The target is a DUF4325 domain-containing protein from Pseudomonadota.

Target sequence: MSDVFLAKEFSRHPAGRYKKDGPYSGELFREKYLIPAVDHREAIVVHLDGARGYGSSFLEEAFGGLVRMYSKETVEKFILLDSRDDNLLQRIKSYMQNAKGSDTSPKTRWFGV

Starting antibody Fv, with heavy (HC) and light (LC) chains each numbered sequentially: VH: EVQLVQSGAEVKKPGASVKVSCKASGYTFTRHAFYWVRQAPGQGLEWIGEILPVTNNINFNEKFKSRATLTVDTSTSTAYLELSSLRSEDTAVYYCARPDSFEYWGQGTLVTVSS VL: DIQMTQSPSSLSASVGDRVTITCKASQNIKKNLAWFQQKPGKAPKGLIRSGSTLESGVPSRFSGSGSGTDFTLTISSLQPEDFATYYCQQYYSSPYTFGQGTKVEIK

Co-folded model of the target and the binder:
Amino acid sequence: MSDVFLAKEFSRHPAGRYKKDGPYSGELFREKYLIPAVDHREAIVVHLDGARGYGSSFLEEAFGGLVRMYSKETVEKFILLDSRDDNLLQRIKSYMQNAKGSDTSPKTRWFGV
Amino acid sequence: EVQLVQSGAEVKKPGASVKVSCKASGYTFTRHAFYWVRQAPGQGLEWIGEILPVTNNINFNEKFKSRATLTVDTSTSTAYLELSSLRSEDTAVYYCARPDSFEYWGQGTLVTVSS
Amino acid sequence: DIQMTQSPSSLSASVGDRVTITCKASQNIKKNLAWFQQKPGKAPKGLIRSGSTLESGVPSRFSGSGSGTDFTLTISSLQPEDFATYYCQQYYSSPYTFGQGTKVEIK
Repeated sequence: MSDVFLAKEFSRHPAGRYKKDGPYSGELFREKYLIPAVDHREAIVVHLDGARGYGSSFLEEAFGGLVRMYSKETVEKFILLDSRDDNLLQRIKSYMQNAKGSDTSPKTRWFGV
Repeated sequence: EVQLVQSGAEVKKPGASVKVSCKASGYTFTRHAFYWVRQAPGQGLEWIGEILPVTNNINFNEKFKSRATLTVDTSTSTAYLELSSLRSEDTAVYYCARPDSFEYWGQGTLVTVSS
Repeated sequence: DIQMTQSPSSLSASVGDRVTITCKASQNIKKNLAWFQQKPGKAPKGLIRSGSTLESGVPSRFSGSGSGTDFTLTISSLQPEDFATYYCQQYYSSPYTFGQGTKVEIK
């Protein structure tokens, strides 16, 4: 099982949605760490503690953006989250559940229940 | 290097069960999902299911869900497919595969179901 | 279930020909598509993943394109070892369905 320690290996100050927004964006984190794991159907543990905080744009682009490229089923299977901050975990889960993409209309409900 | 070695051919009667094994070597067994796929004689490929050993996360083709069981034994690096209530249309070659590269397939296990 | 429809079901071609096989998904699968080659009596062999990414050791005459619902496998100059059956598979949503296959035969 691959592990990525975001604060150590990527940034203590992750910020911004797209690569054009800065050097530690959600888009870049997704491309560097998350996409390879999903493409190879290999489980990865993302350790989120130790960063100075996570903005909504960063989290939504990294994790919601991943669901837009794959499926929620696939992302949840291979991207395992670790944090002592339950509110952070719930925020990320919500972004994955509410992600919208080209495979759905804007008015289609995303919830599987 | 990476190898998936399957158990030998089986001949079964209708109503019996079969358990096919797939022993993995050359990589970290728990980190990668396993596919099970079958191919009836002269037919195309049919996906049965996938198991991720580290979490025991299983996805099934609903066609097989009531009769199929996917398991792993991490101590022996072996994945198993068990298919019960066999019918003649279950006659096929059964493959295990590691889906990430699609280059790592077992050699196949012929299961023949006949009276 | 997402249905995968390949075209053609079979084709005859000569060495050196350009061969194109298409695969159509019943719904948007993004780029979550793989191509496989299978020779008689052998396990399938992966060629392409993610719609266009060539697997290691696969000759550069193979290429994949498309996203969404329409995907193409192209063999730019057919070789004797390329006579086989080709399958697409979606891995966007379970069950991860295969196309029915395209048999490429020598003319």

All structures here are model-generated, and the binding effects are predicted from them rather than measured.

## Round 1: HC T28->N

With HC T28->N in CDR-H1, the modelled interface is essentially unchanged. Neither threonine nor asparagine makes a lasting contact with the target. The starting design remains the running best.

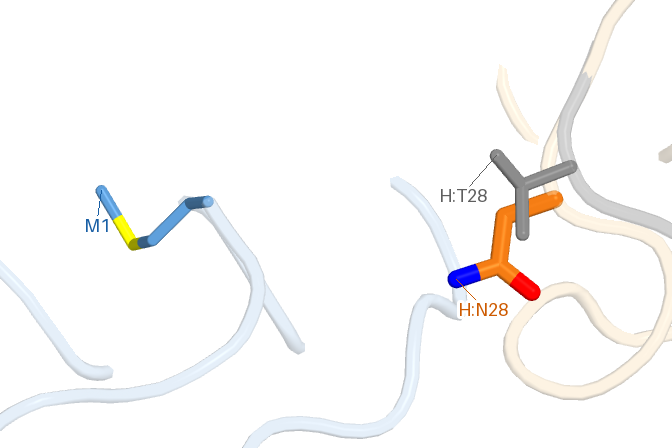
HC T28->N near target M1, with the old side chain gray, the new one orange and target residues blue. These views use one predicted model apiece and draw its polar contacts as dashes; a bond that most other predictions lack is treated as absent in the text.

## Round 2: LC S93->K

The predicted effect of LC S93->K, in CDR-L3, is neutral. Serine only grazes target E73, and lysine does the same, forming no salt bridge despite its complementary charge. The mutation is dropped.

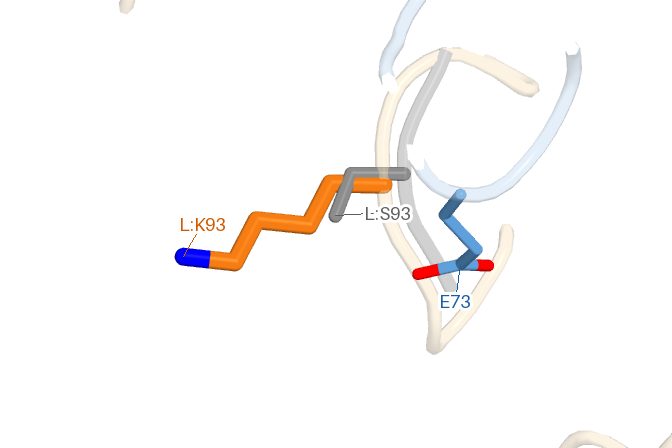
LC S93->K beside target E73.

## Round 3: HC V54->W + LC N32->S

Under HC V54->W + LC N32->S, the modelled interface deteriorates. In CDR-H2, tryptophan lies against target A43 and L80, where valine only brushed A43. In CDR-L1, the shorter serine loses asparagine's hydrogen bond to the target M69 backbone and most of its contact with Y70. HC A33 also loses its backbone hydrogen bond with target R41. Either mutation could be responsible, and neither is kept.

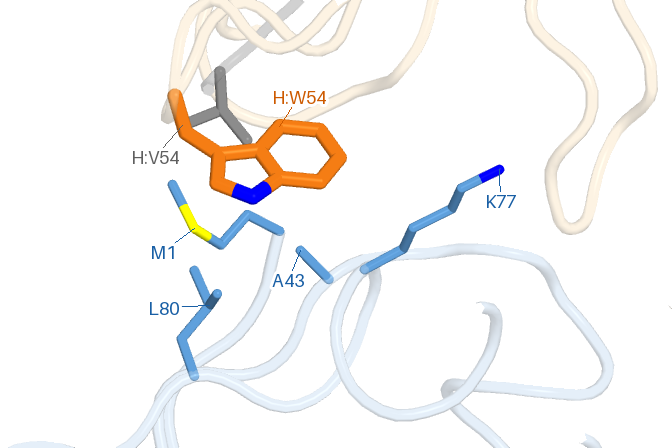
HC V54->W with target M1, A43, K77 and L80.

## Round 4: HC L52->R + HC D100->Q

HC L52->R + HC D100->Q has a strongly negative predicted effect. The variant cannot be placed reliably on the target, so its contacts are unknown. Previously, L52 in CDR-H2 nestled against target A43, K77 and F78, and D100 in CDR-H3 against target H40. Arginine may be unwelcome in a largely nonpolar patch beside a lysine, but the two changes cannot be separated. Both are discarded.

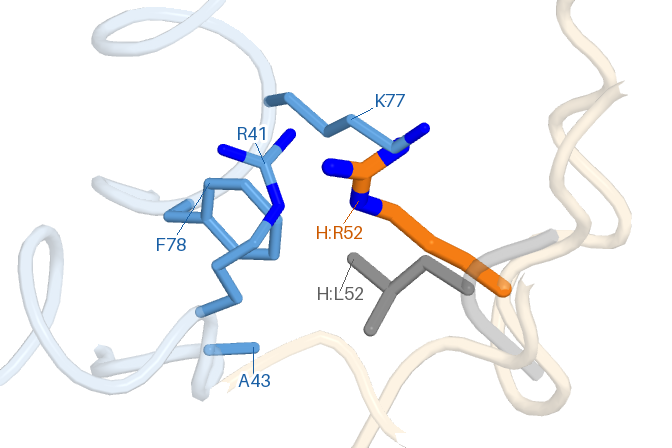
HC L52->R laid onto the earlier pose, with target R41, A43, K77 and F78.

## Round 5: LC N28->L + LC Y92->Q

For LC N28->L + LC Y92->Q, the predicted effect is negative. Position 28 in CDR-L1 has no stable target contact before or after. In CDR-L3, Y92 rested on target Y70 and S71 and hydrogen-bonded to S71 through its backbone, whereas glutamine merely skims them. Losing the ring is the likelier cause, though it is not tested alone. The running best stands.

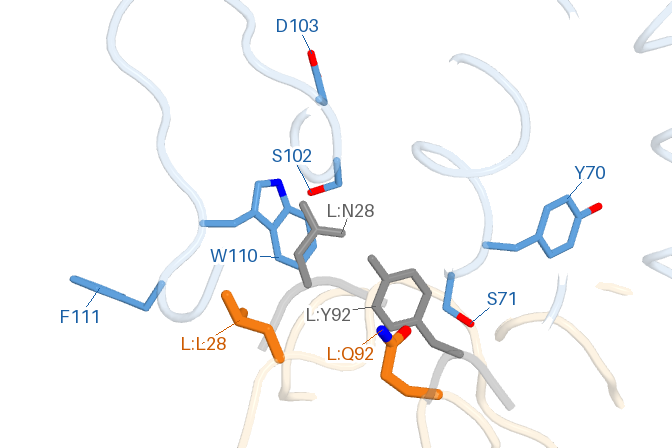
LC N28->L + LC Y92->Q with target Y70, S71, S102, D103, W110 and F111.

## Round 6: HC V54->W

With HC V54->W alone, the modelled interface deteriorates sharply. Tryptophan reaches target M1, A43, F78 and L80, far more than valine did, but the antibody shifts. HC R31 and A33 lose their backbone hydrogen bonds with target A43 and R41, respectively. The bulky ring seems to gain its contacts by displacing CDR-H1, and could also account for round 3. Valine stays.

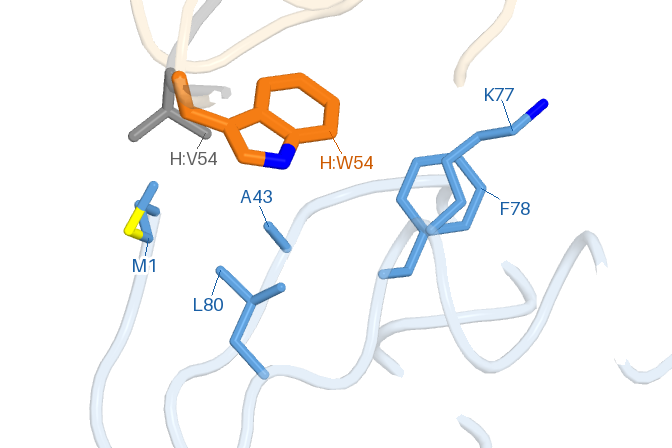
HC V54->W among target M1, A43, K77, F78 and L80.

## Round 7: LC S93->V

LC S93->V improves the modelled interface. Valine makes only glancing contact with target S71 and E73, but neighbouring LC S94 gains a backbone hydrogen bond to E73. A β-branched residue may steady CDR-L3 in a way that serine and lysine do not. This variant becomes the running best.

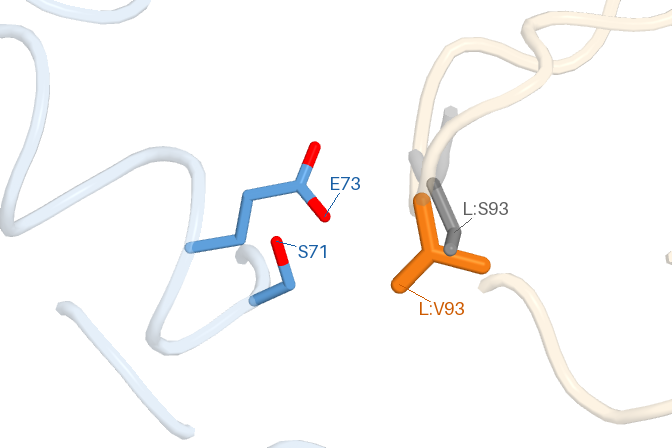
LC S93->V near target S71 and E73.

## Round 8: HC Y35->T + LC Y92->Q

The predicted effect is negative for HC Y35->T + LC Y92->Q. Threonine in CDR-H1 gives up tyrosine's slight contact with target R41, and LC Y96 loses its hydrogen bond and packing with that arginine. Glutamine keeps the backbone bond to target S71 but not the ring's packing against Y70 and S71. This again casts suspicion on Y92->Q without isolating it. Neither mutation is retained.

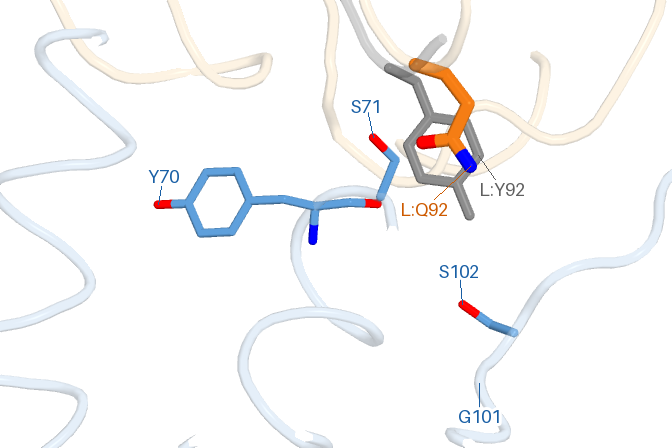
LC Y92->Q with target Y70, S71, G101 and S102.

## Round 9: HC H32->F

HC H32->F, in CDR-H1, leaves the modelled interface about the same. Phenylalanine leans on target E42 just as histidine did, suggesting that either flat ring serves. The running best keeps histidine.

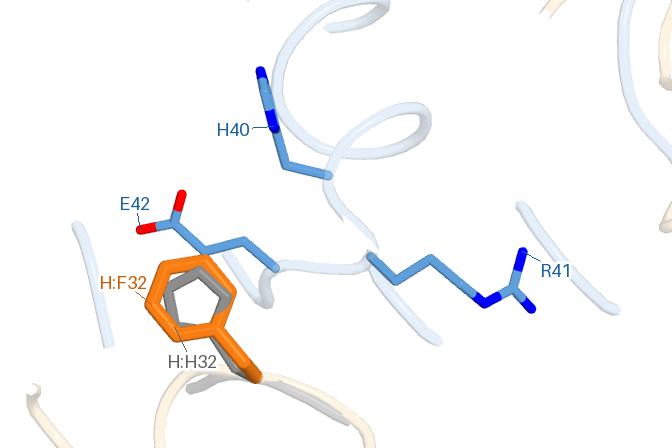
HC H32->F with target H40, R41 and E42.

## Round 10: HC E50->W

After HC E50->W, the modelled interface deteriorates severely, and no trustworthy binding arrangement emerges. The CDR-H2 glutamate formed salt bridges with target R41 and K77. Tryptophan removes the countercharge and adds bulk between these basic residues, and either could explain the result. Glutamate stays.

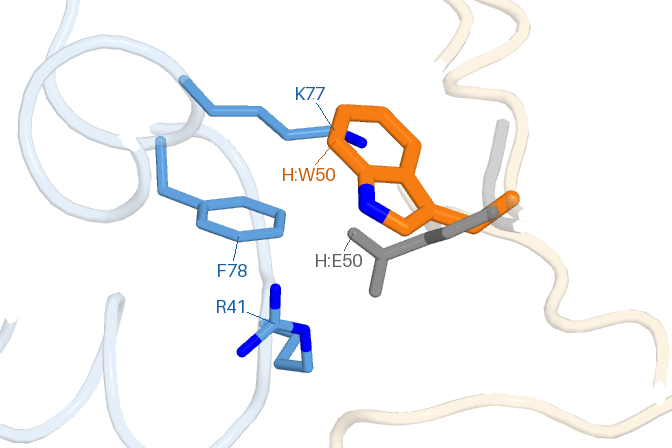
HC E50->W laid onto the earlier pose, with target R41, K77 and F78.

## Round 11: HC H32->F + LC S94->T

Together, HC H32->F + LC S94->T have a positive predicted effect. Phenylalanine now contacts target H40 as well as E42. In CDR-L3, threonine preserves serine's backbone and side-chain hydrogen bonds to target E73 and adds packing, presumably through its methyl group. LC Y92 gains a backbone bond to target T74, though a few contacts lapse elsewhere. Since H32->F alone was neutral, the gain probably comes from threonine or the combination. Both join the running best.

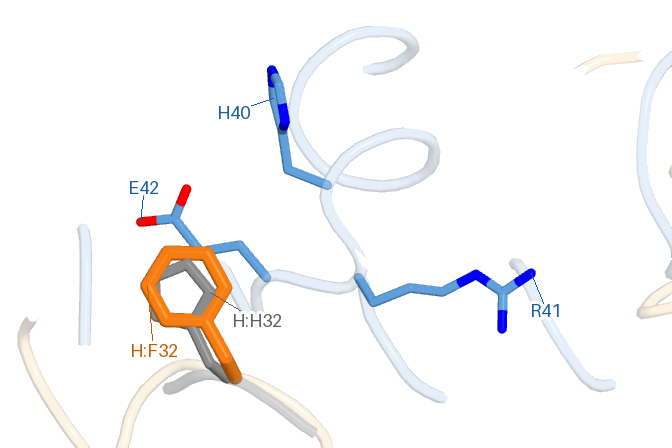
HC H32->F with target H40, R41 and E42.

## Round 12: HC R31->I

HC R31->I causes the modelled interface to deteriorate. Isoleucine retains this CDR-H1 position's packing against target M1 and E42 and its backbone bond with A43. It cannot replace arginine's salt bridge with E42 or hydrogen bond to S2, which probably explains the loss. Arginine is kept.

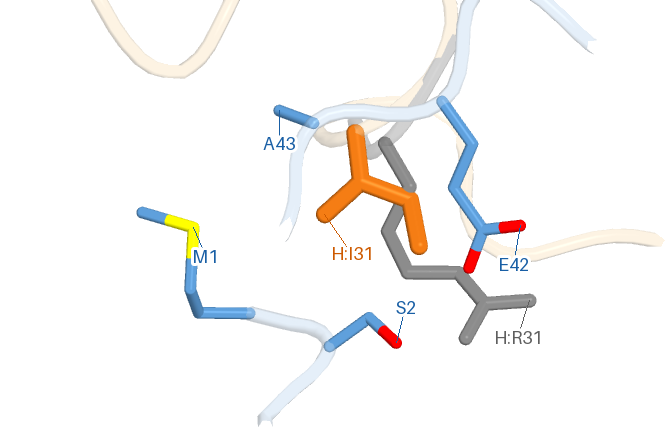
HC R31->I with target M1, S2, E42 and A43.

## Round 13: LC Y91->W

The predicted effect of LC Y91->W is negligible. Tyrosine in CDR-L3 only brushed target R41 and T74, while tryptophan presses against R41 and Y70. However, HC A33 loses its backbone bond with R41, and HC F32 its contact with target H40. Gains and losses appear to cancel, and the running best is unchanged.

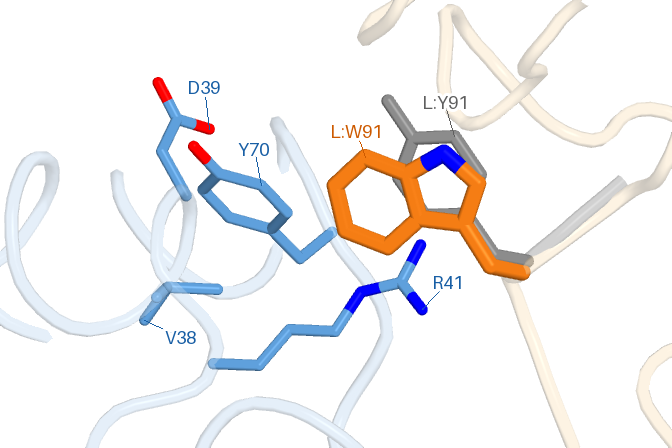
LC Y91->W with target V38, D39, R41 and Y70.

## Round 14: HC D100->G

With HC D100->G, the modelled interface improves. Aspartate lay against target H40 and hydrogen-bonded to it, whereas glycine makes only faint contact with target D39 and R41. Its CDR-H3 neighbours take over: HC S101 forms a backbone hydrogen bond with D39, and HC F102 settles against H40. Glycine may let the loop fit closer while removing a negative charge near D39. The mutation is carried forward.

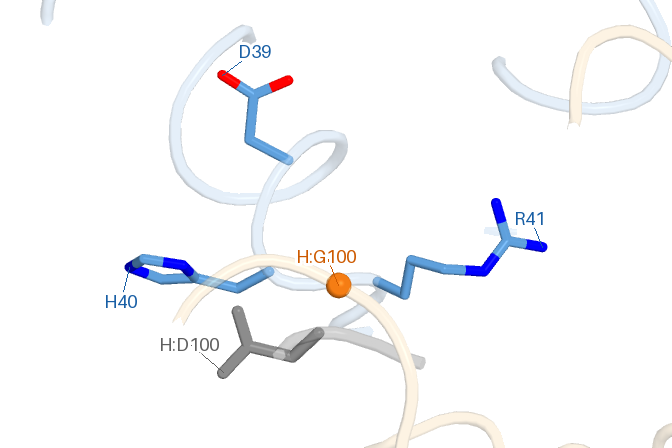
HC D100->G with target D39, H40 and R41.

## Round 15: LC T94->H

For LC T94->H, the predicted effect is negative. Histidine hydrogen-bonds to target E73 and K77 but loses threonine's backbone bond and packing with E73. LC Y92 also loses its backbone bond to target T74, suggesting that the larger side chain unseats CDR-L3. Threonine stays.

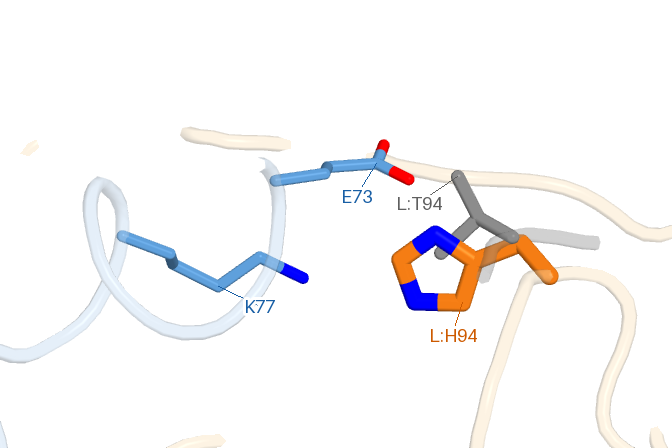
LC T94->H with target E73 and K77.

## The final design

The best design overall comes from round 14 and carries HC H32->F + HC D100->G + LC S93->V + LC S94->T. Its modelled interface is confidently predicted and greatly improved over the start.

Final sequence: VH: EVQLVQSGAEVKKPGASVKVSCKASGYTFTRFAFYWVRQAPGQGLEWIGEILPVTNNINFNEKFKSRATLTVDTSTSTAYLELSSLRSEDTAVYYCARPGSFEYWGQGTLVTVSS VL: DIQMTQSPSSLSASVGDRVTITCKASQNIKKNLAWFQQKPGKAPKGLIRSGSTLESGVPSRFSGSGSGTDFTLTISSLQPEDFATYYCQQYYVTPYTFGQGTKVEIK

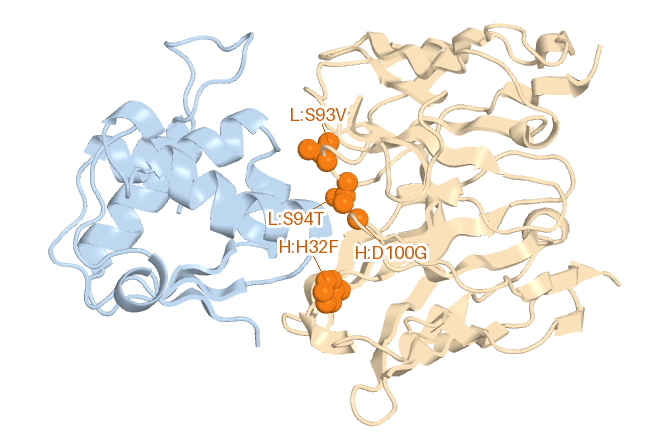
The final complex, with the target pale blue, the binder pale orange and side chains that differ from the start as orange spheres.

## What the target wants

The predictions favor an acidic residue at HC 50, pairing with target R41 and K77. Around it, LC Y96 and HC P99 flank R41, and HC L52 supplies nonpolar contact with target A43, K77 and F78. CDR-H1 holds the target's R41–A43 loop through backbone bonds from HC R31 and A33, with arginine preferred over isoleucine at HC 31 and a flat ring at HC 32. Glycine at HC 100 appears to let HC S101 and F102 engage target D39 and H40.

On the light chain, LC K30 and N32 hydrogen-bond to the target backbone within V67–Y70, and an aromatic ring at LC 92 seems preferred against target Y70 and S71. Near target E73, the predictions favor small β-branched residues: valine at LC 93 and probably threonine at LC 94.

The changes to avoid are tryptophan at HC 50 or 54, histidine at LC 94 and, less certainly, arginine at HC 52 or glutamine at LC 92. In these models, extra bulk does not pay when it costs backbone hydrogen bonds nearby.